# Shaping a minibinder against an IrrE N-terminal-like domain

A tyrosine on one helix of the target, an IrrE N-terminal-like domain-containing protein, offers a binder both a ring to lean on and a hydroxyl for hydrogen bonding. Nearby loops mix hydrophobic and charged side chains.

Target sequence: MKVNILGTEYTVEEHKISEDEIMKKRQLAGYHSEESHKIVYADMSETDYIDLESDAERDTYRKQTIRHEIVHAFLSESGLSASSSEIDAWAKNEEMVDWIAIQLPKIIEACKTVGAL

Starting binder, 80 residues: DPDDELVEYLEQYLDRDGALALIEILREYIKNNPVESDARRFWKKRMKRAEKILKNSDDPERIKRAKRILLRIFVALFIN

Modelled complex:
Amino acid sequence: MKVNILGTEYTVEEHKISEDEIMKKRQLAGYHSEESHKIVYADMSETDYIDLESDAERDTYRKQTIRHEIVHAFLSESGLSASSSEIDAWAKNEEMVDWIAIQLPKIIEACKTVGAL
Amino acid sequence: DPDDELVEYLEQYLDRDGALALIEILREYIKNNPVESDARRFWKKRMKRAEKILKNSDDPERIKRAKRILLRIFVALFIN
Repeated sequence: MKVNILGTEYTVEEHKISEDEIMKKRQLAGYHSEESHKIVYADMSETDYIDLESDAERDTYRKQTIRHEIVHAFLSESGLSASSSEIDAWAKNEEMVDWIAIQLPKIIEACKTVGAL
Repeated sequence: DPDDELVEYLEQYLDRDGALALIEILREYIKNNPVESDARRFWKKRMKRAEKILKNSDDPERIKRAKRILLRIFVALFIN
């Protein structure tokens, strides 16, 4: 799948955690790669790495993961990402809240394009 | 895979009570230390699921899988 994020084209890809070195080493359900313009999310059916109760829960968590990584991509493309890994209470940062309020309609549209709402 | 071998080795020595204790250790560490937001969200969900399995399941394969999931988080935090 492909999505445009603030003028940059990103690929959105499903990988097995067992076959993606980044997800396996760091035990992640998804990641955003600024340099390769890539959003990766985990195959939620890979029970050895993700043991979810139902297909409905797998679908819900997949969509949440994709939305989470799309938000990271917007932070990266807008130049705000440099500080977010250092902030323990990210959502309480007034600058980040204001950023979300401005960018949220664009984020929602990107999520709709890839079926993550 | 050296990480998979380590997880398999450690799982043999982790009983149910040890695994529940490991959950509390990991929760306390995550609460008090910087952790990537993607990892924090994913690890919290997996620990909650693993805890439910360890407390409520009699299926040895589900228990084994839950323990391995916890150990992978431990390896990611402290070995890698």

Every structure and binding outcome here comes from computational prediction rather than measurement.

The binder's third helix meets that tyrosine, Y61, and its fourth lies along target Q27, D48 and Y49. Each mutant changes the binder and is compared with its parent, the best design so far.

## The contact helices and their edges

What is R41K/I73V/N80L likely to do to binding? Likely diminish it. Binder R41 rests against target Y61 and hydrogen-bonds to it, while I73 and N80 only graze the target. The mutant cannot be placed reliably. Losing arginine's broad hydrogen-bonding tip is a plausible cause, though no change is isolated.

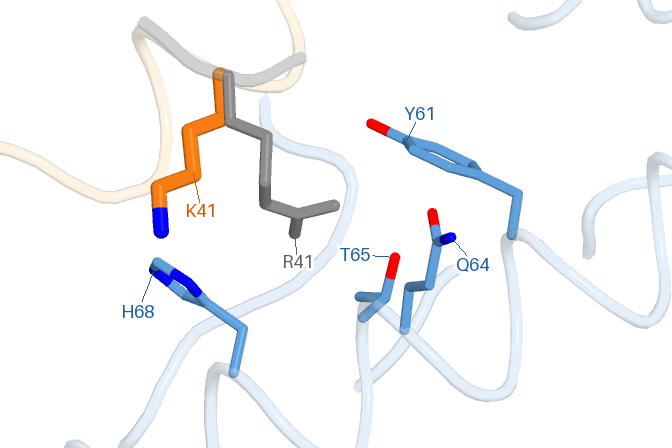
R41K is laid onto the parent's pose near target Y61, Q64, T65 and H68, with the old side chain gray, the new one orange and target residues blue. In every panel, a dashed line is a polar contact in that particular model; the text counts only contacts that most of the models share.

Should you worry that A39L/R49L might wreck binding? Yes, binding is predicted to worsen. Binder A39 brushes target R26 and L28, while binder R49 forms a salt bridge with target E53 and bonds to the backbone of target D51. Leucine can make neither bond, but the mutant's position is too uncertain to confirm that explanation.

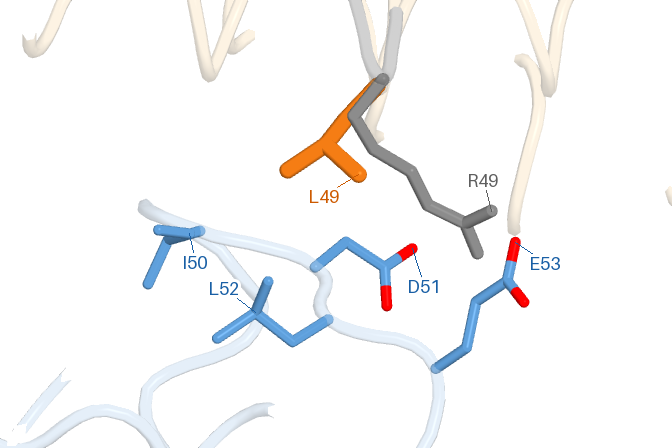
R49L beside target I50, D51, L52 and E53.

How does D3E/D4W/A76N look for binding? Poor; predicted binding deteriorates. The binder's first-helix D3 and D4 pair with target K25 and K24, and its A76 sits against target R26 and Q27. No dependable complex emerges, perhaps because a charge is lost or asparagine crowds the alanine's spot.

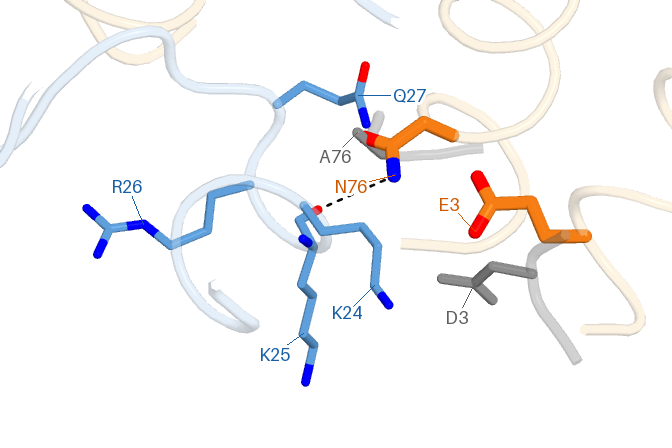
A76N and D3E near target K24, K25, R26 and Q27.

## Around the hydrophobic patch

True or false: does F42W make a weaker binder? False; its predicted binding barely shifts, and the parent stays. Binder F42 nestles among target I17, Q27, L28, A29, I50 and Y61, whereas tryptophan meets target A29 and T65. New hydrogen bonds from binder W43 and K45 may offset the lost contacts.

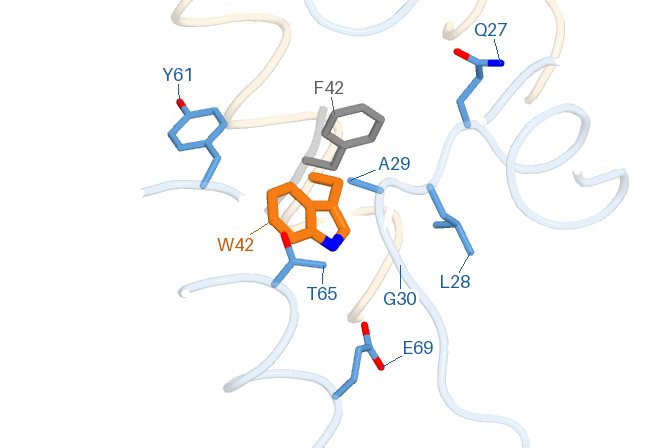
F42W among target Q27, L28, A29, Y61 and T65.

Is I53V worth pursuing? Yes, it is predicted to bind better, and it becomes the parent. Binder I53, on the third helix, only skims target D51, and valine makes no lasting contact. The contacts do not explain the gain.

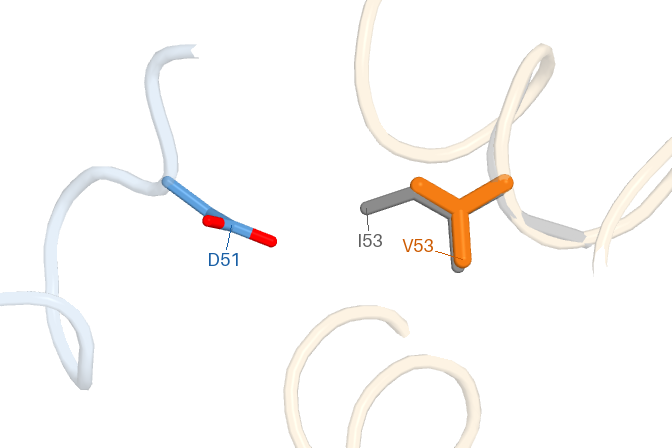
I53V near target D51.

You need a binder at least as good as the parent: does K31A/K45F clear that bar? Yes, it surpasses it in the prediction, and both changes are kept. Binder position 31 has no steady contact either way. Position 45 trades a salt bridge with target E57 for packing against target I50, while still touching target L52 and Y61. A ring plausibly suits these hydrophobic neighbors better than a charge does.

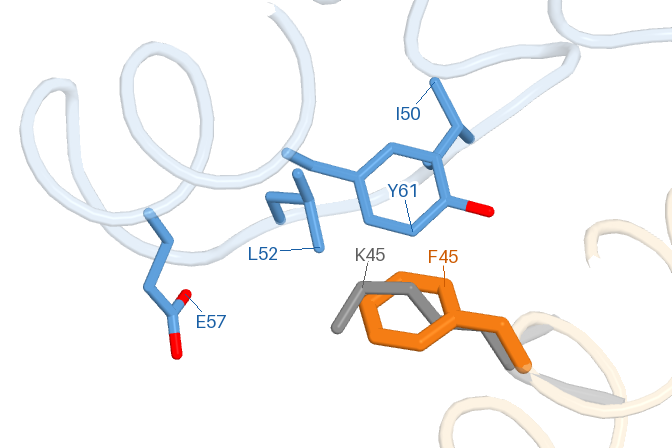
K45F with target I50, L52, E57 and Y61.

What is I69S likely to do to binding? Likely diminish it greatly. Binder I69, on the fourth helix, lies against target D48 and Y49, and the mutant has no trustworthy placement. Small, polar serine probably cannot replace that packing.

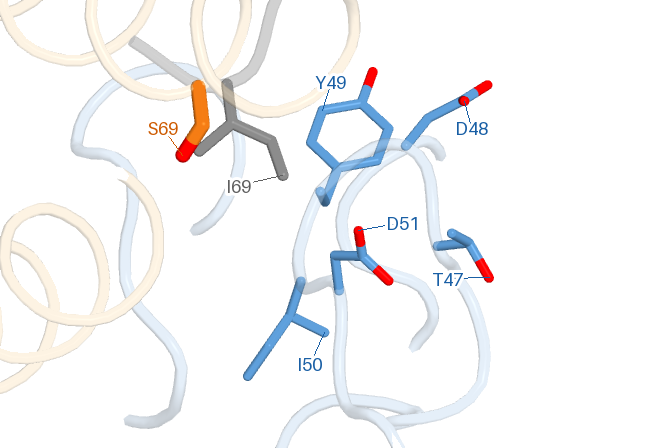
I69S beside the target loop from T47 to D51.

Is there reason to fear that R41L/R72K/A76E will spoil binding? Yes, it is predicted to become far worse. Binder R41 hydrogen-bonds to target Y61 and T65. Binder R72 lies on target Q27 and Y49 and bonds to the target's D48 backbone, while binder A76 abuts target R26 and Q27. With no reliable model of the mutant complex, both lost arginines and the bulkier glutamate are suspects.

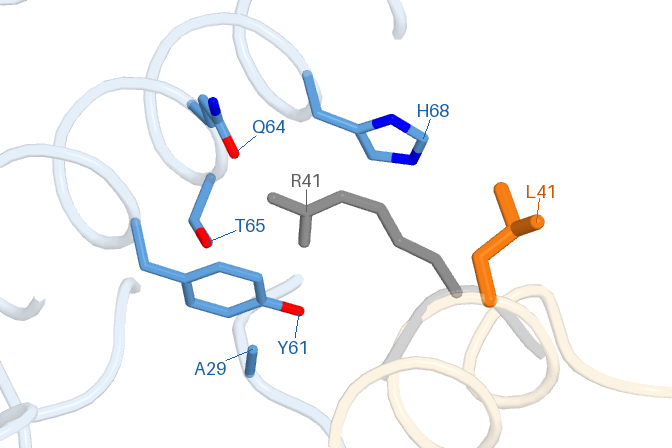
R41L laid onto the parent's pose near target Y61, T65 and H68.

## The start of the third helix

How does D38Y/F42V look for binding? Very poor; predicted binding deteriorates sharply. Binder position 38 exchanges a hydrogen bond to target H68 for contact with target L28 and E94. Valine keeps only target L28 and A29 from the phenylalanine's partners, and binder R41 shifts toward target D98. An underfilled hydrophobic patch is a likely contributor.

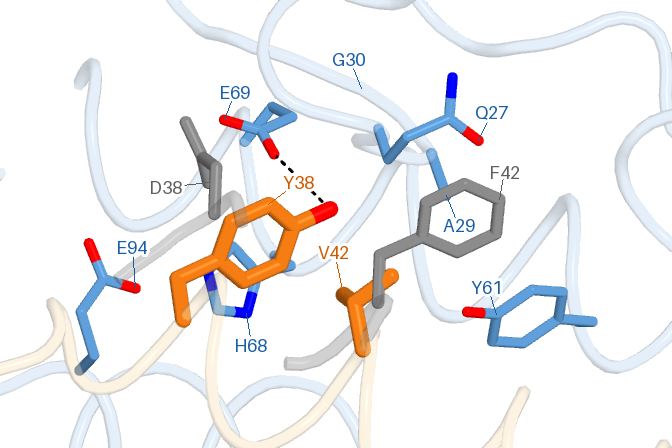
F42V and D38Y with target A29, Y61, H68 and E94.

True or false: does E36D/S37N weaken the binder? False, it is predicted to be stronger, and it becomes the parent. The shorter acid in the binder's loop keeps its salt bridge to target R26. Binder S37 only grazes target H68 and H72, whereas asparagine settles against target E94. Binder D38 also leaves target H68 to pair with target R26, which may help.

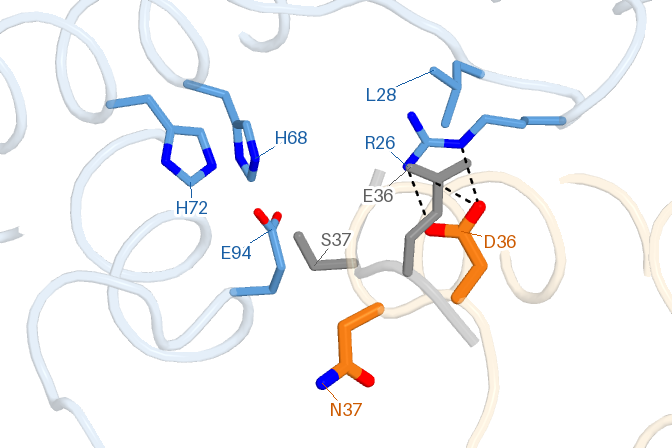
S37N and E36D near target R26, H68, H72 and E94.

Is N37S/W43A/A66V worth pursuing? Yes, it is expected to bind better, and all three changes carry forward. The restored serine gives up target E94, and binder D38 returns to target H68. W43A removes hydrogen bonds to the backbone of target R26 and Q27, so these appear dispensable. On the fourth helix, valine reaches target D51 where alanine has no steady partner, a possible source of the gain.

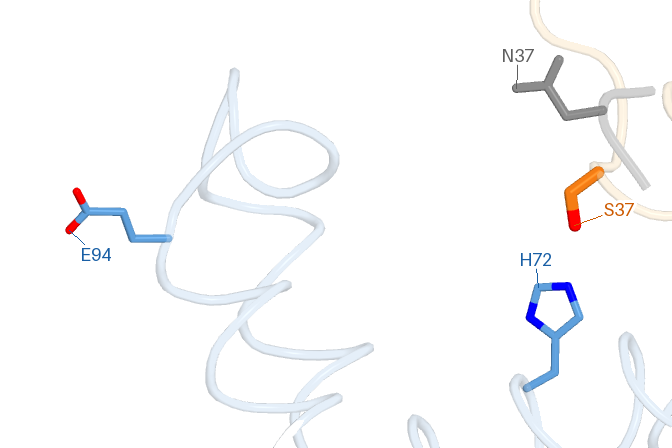
N37S near target H72 and E94.

## The charged rim and the central rings

Does D4G/R65T at least match the parent? No, its predicted binding falls short. Binder D4 loses its salt bridge to target K24, and binder R65 loses its bridge to target D51, with threonine only brushing target T47. Binder D1 and D3 also release the target's lysines, so weaker charge pairing is a reasonable explanation.

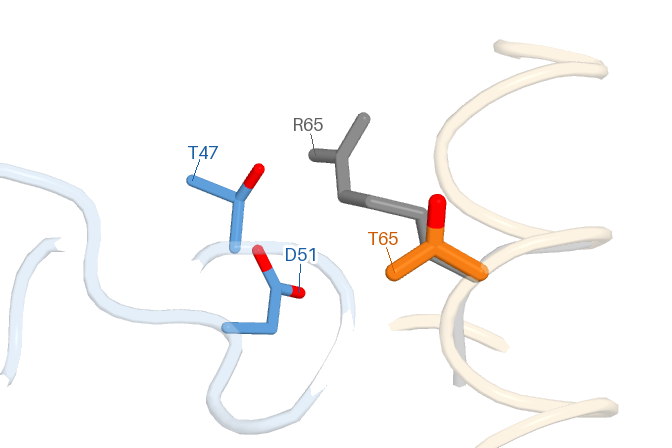
R65T beside target T47 and D51.

What is D1T/D38G/F45A likely to do to binding? Likely reduce it. Threonine loses the salt bridge to target K24, and glycine loses the hydrogen bond to target H68. Alanine still touches target Y61 but cannot reach target I50 or L52. Any of these losses could matter.

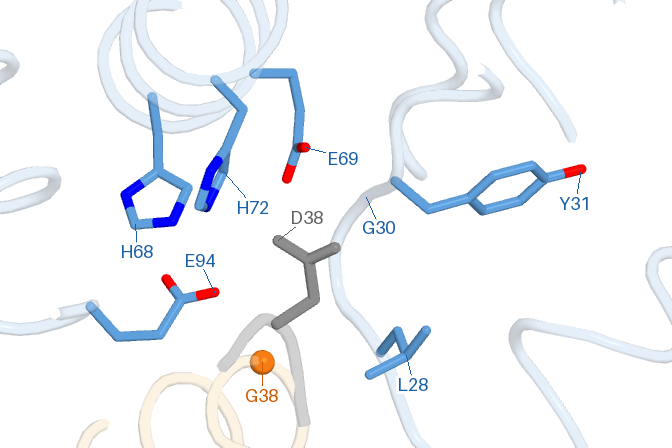
D38G near target L28, H68, E69 and E94.

Should you worry about A39V/F42H? Yes, binding is predicted to worsen greatly. Valine firms up a glancing contact with target L28. Histidine keeps much of the ring's packing and hydrogen-bonds to target Y61, but loses target I17 and Q27, while binder R41 loses its own bond to that tyrosine. A polar ring may be costly to bury here, although the valine could share the blame.

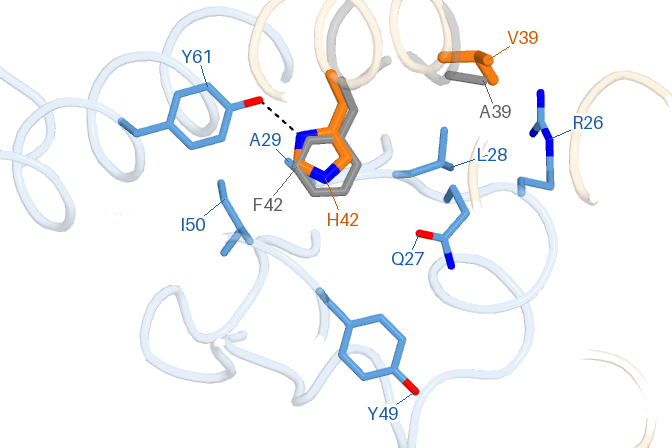
F42H and A39V among target Q27, L28, A29, I50 and Y61.

How does F45Y/R49G/R65K look for binding? Poor; computed binding declines. Tyrosine keeps the phenylalanine's partners. Glycine, however, erases binder R49's contacts with target D51, L52 and E57 and may loosen the helix. Lysine hydrogen-bonds to target T47 but lacks the salt bridge to target D51. The contacts point toward the lost arginines without proving it.

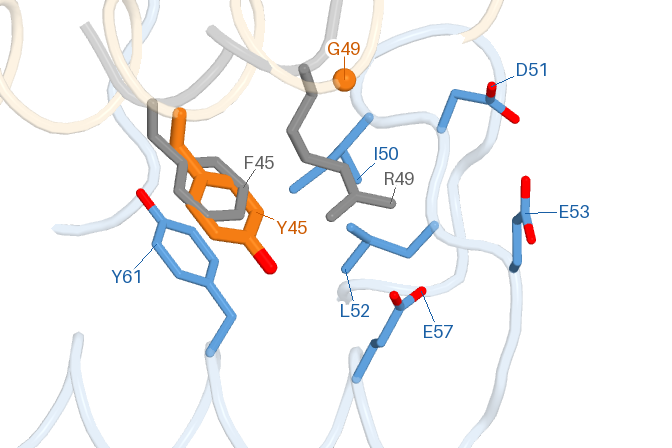
F45Y and R49G with target I50, D51, L52, E57 and Y61.

## The target's loops and the binder's supporting helices

True or false: does R46I/R72A make a weaker binder? True, it is predicted to be much weaker. Both binder arginines lie against target Q27 and hydrogen-bond to the target's backbone, R46 at Y49 and R72 at D48. The mutant finds no convincing position, plausibly because shorter, nonpolar side chains cannot span those loops or supply the bonds.

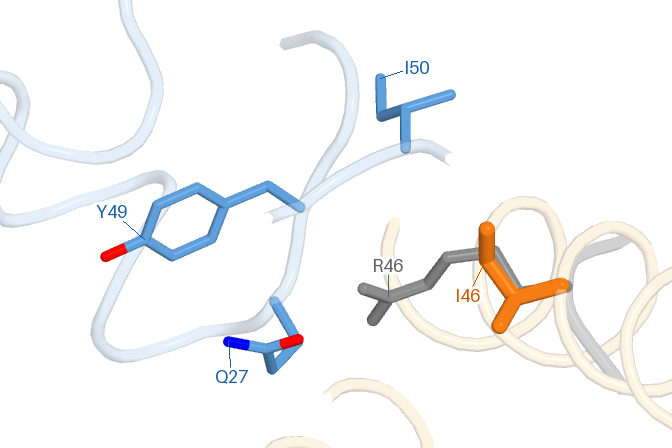
R46I beside target Q27, Y49 and I50.

Is Q12K/A21R/F74A worth pursuing? Yes, it binds better in the prediction and becomes the parent. These positions, on the binder's first, second and fourth helices, make no steady target contact before or after. The contacts offer no explanation, though an effect on the binder's own fold is possible.

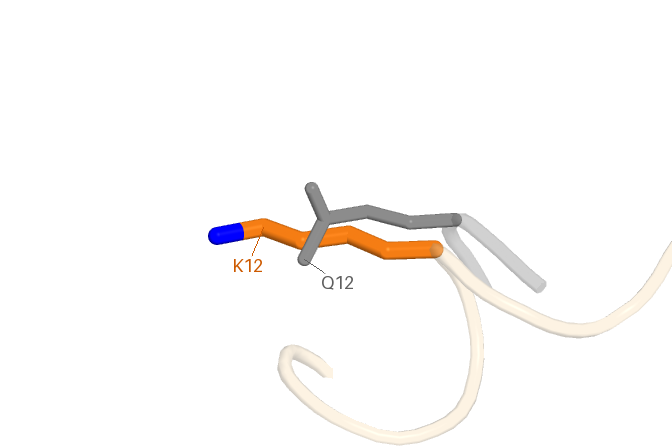
Q12K, with no target residue close enough to draw.

Does D4N/D36S/R72F clear the bar set by the parent? No, it is predicted to fall short. The binder's salt bridges to target K24 and R26 become hydrogen bonds, while phenylalanine keeps the arginine's contact with target Q27 and Y49. Neutralizing acids that face a basic stretch may be the cost.

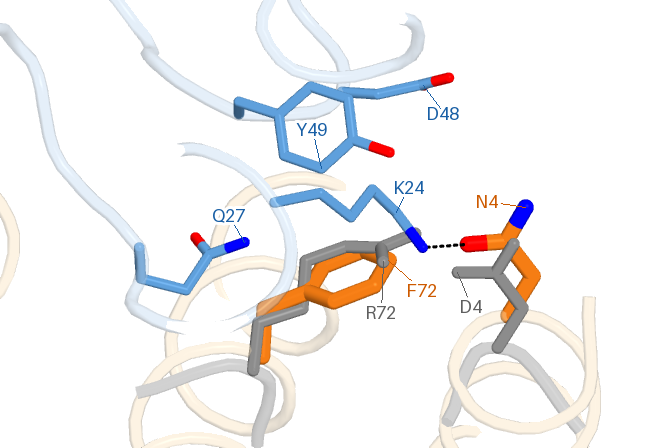
R72F and D4N near target K24, Q27, D48 and Y49.

What is D36Y/F42I/R65H likely to do to binding? Likely diminish it severely. Tyrosine abandons target R26, and isoleucine holds only target L28 and A29 within the hydrophobic patch. Histidine stays by target T47 and adds contact with target D48 and D51, apparently too little to compensate.

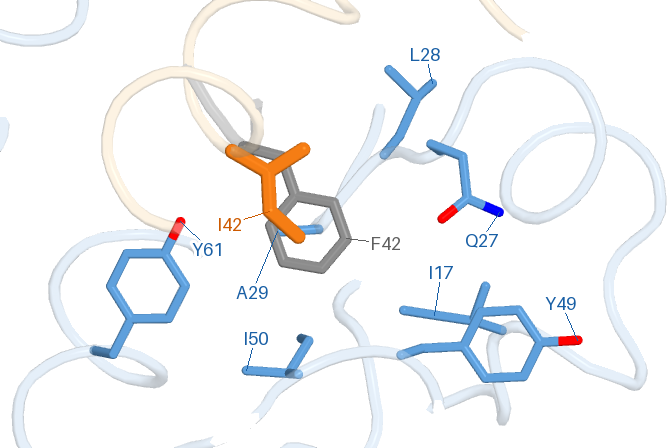
F42I among target I17, Q27, L28, A29, I50 and Y61.

## The whole interface

The best design is the Q12K/A21R/F74A mutant, which also inherits K31A, E36D, W43A, K45F, I53V and A66V. It is predicted to bind far better than the start, with a confidently modelled interface.

Final sequence: DPDDELVEYLEKYLDRDGALRLIEILREYIANNPVDSDARRFAKFRMKRAEKVLKNSDDPERIKRVKRILLRIAVALFIN

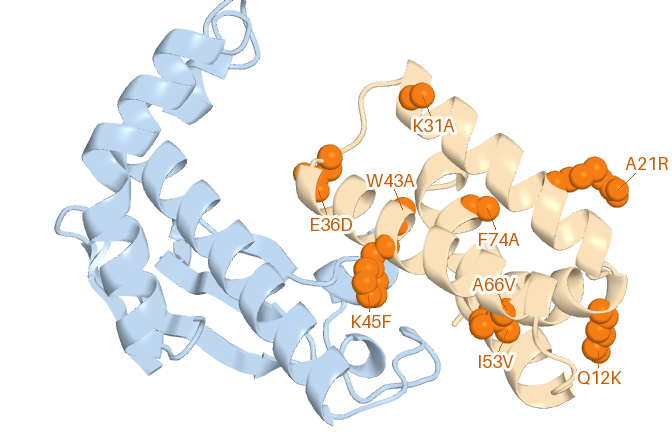
The final complex, with the target pale blue, the binder pale orange and side chains that differ from the start as orange spheres.

The predictions favor a hydrophobic center: binder F42 among target I17, L28, A29, I50 and Y61, binder F45 beside target L52, and binder I69 on the target's D48 to I50 stretch. Tryptophan is tolerated at binder position 42, but every mutant carrying valine, isoleucine or histidine there fares far worse, always alongside other changes. Serine at binder position 69 is very damaging alone.

Around that center, the favored designs keep long, hydrogen-bonding arginines at binder positions 41, 46, 49, 65 and 72. They also keep acids at 1, 3, 4 and 36 facing target K24, K25 and R26, an aspartate at 38 by target H68, and small alanines at 39 and 76. These preferences come from combined changes, so each is tentative. Overall, the predictions advise against shrinking the central hydrophobic side chains or making them polar, stripping the arginines, or neutralizing the acidic rim.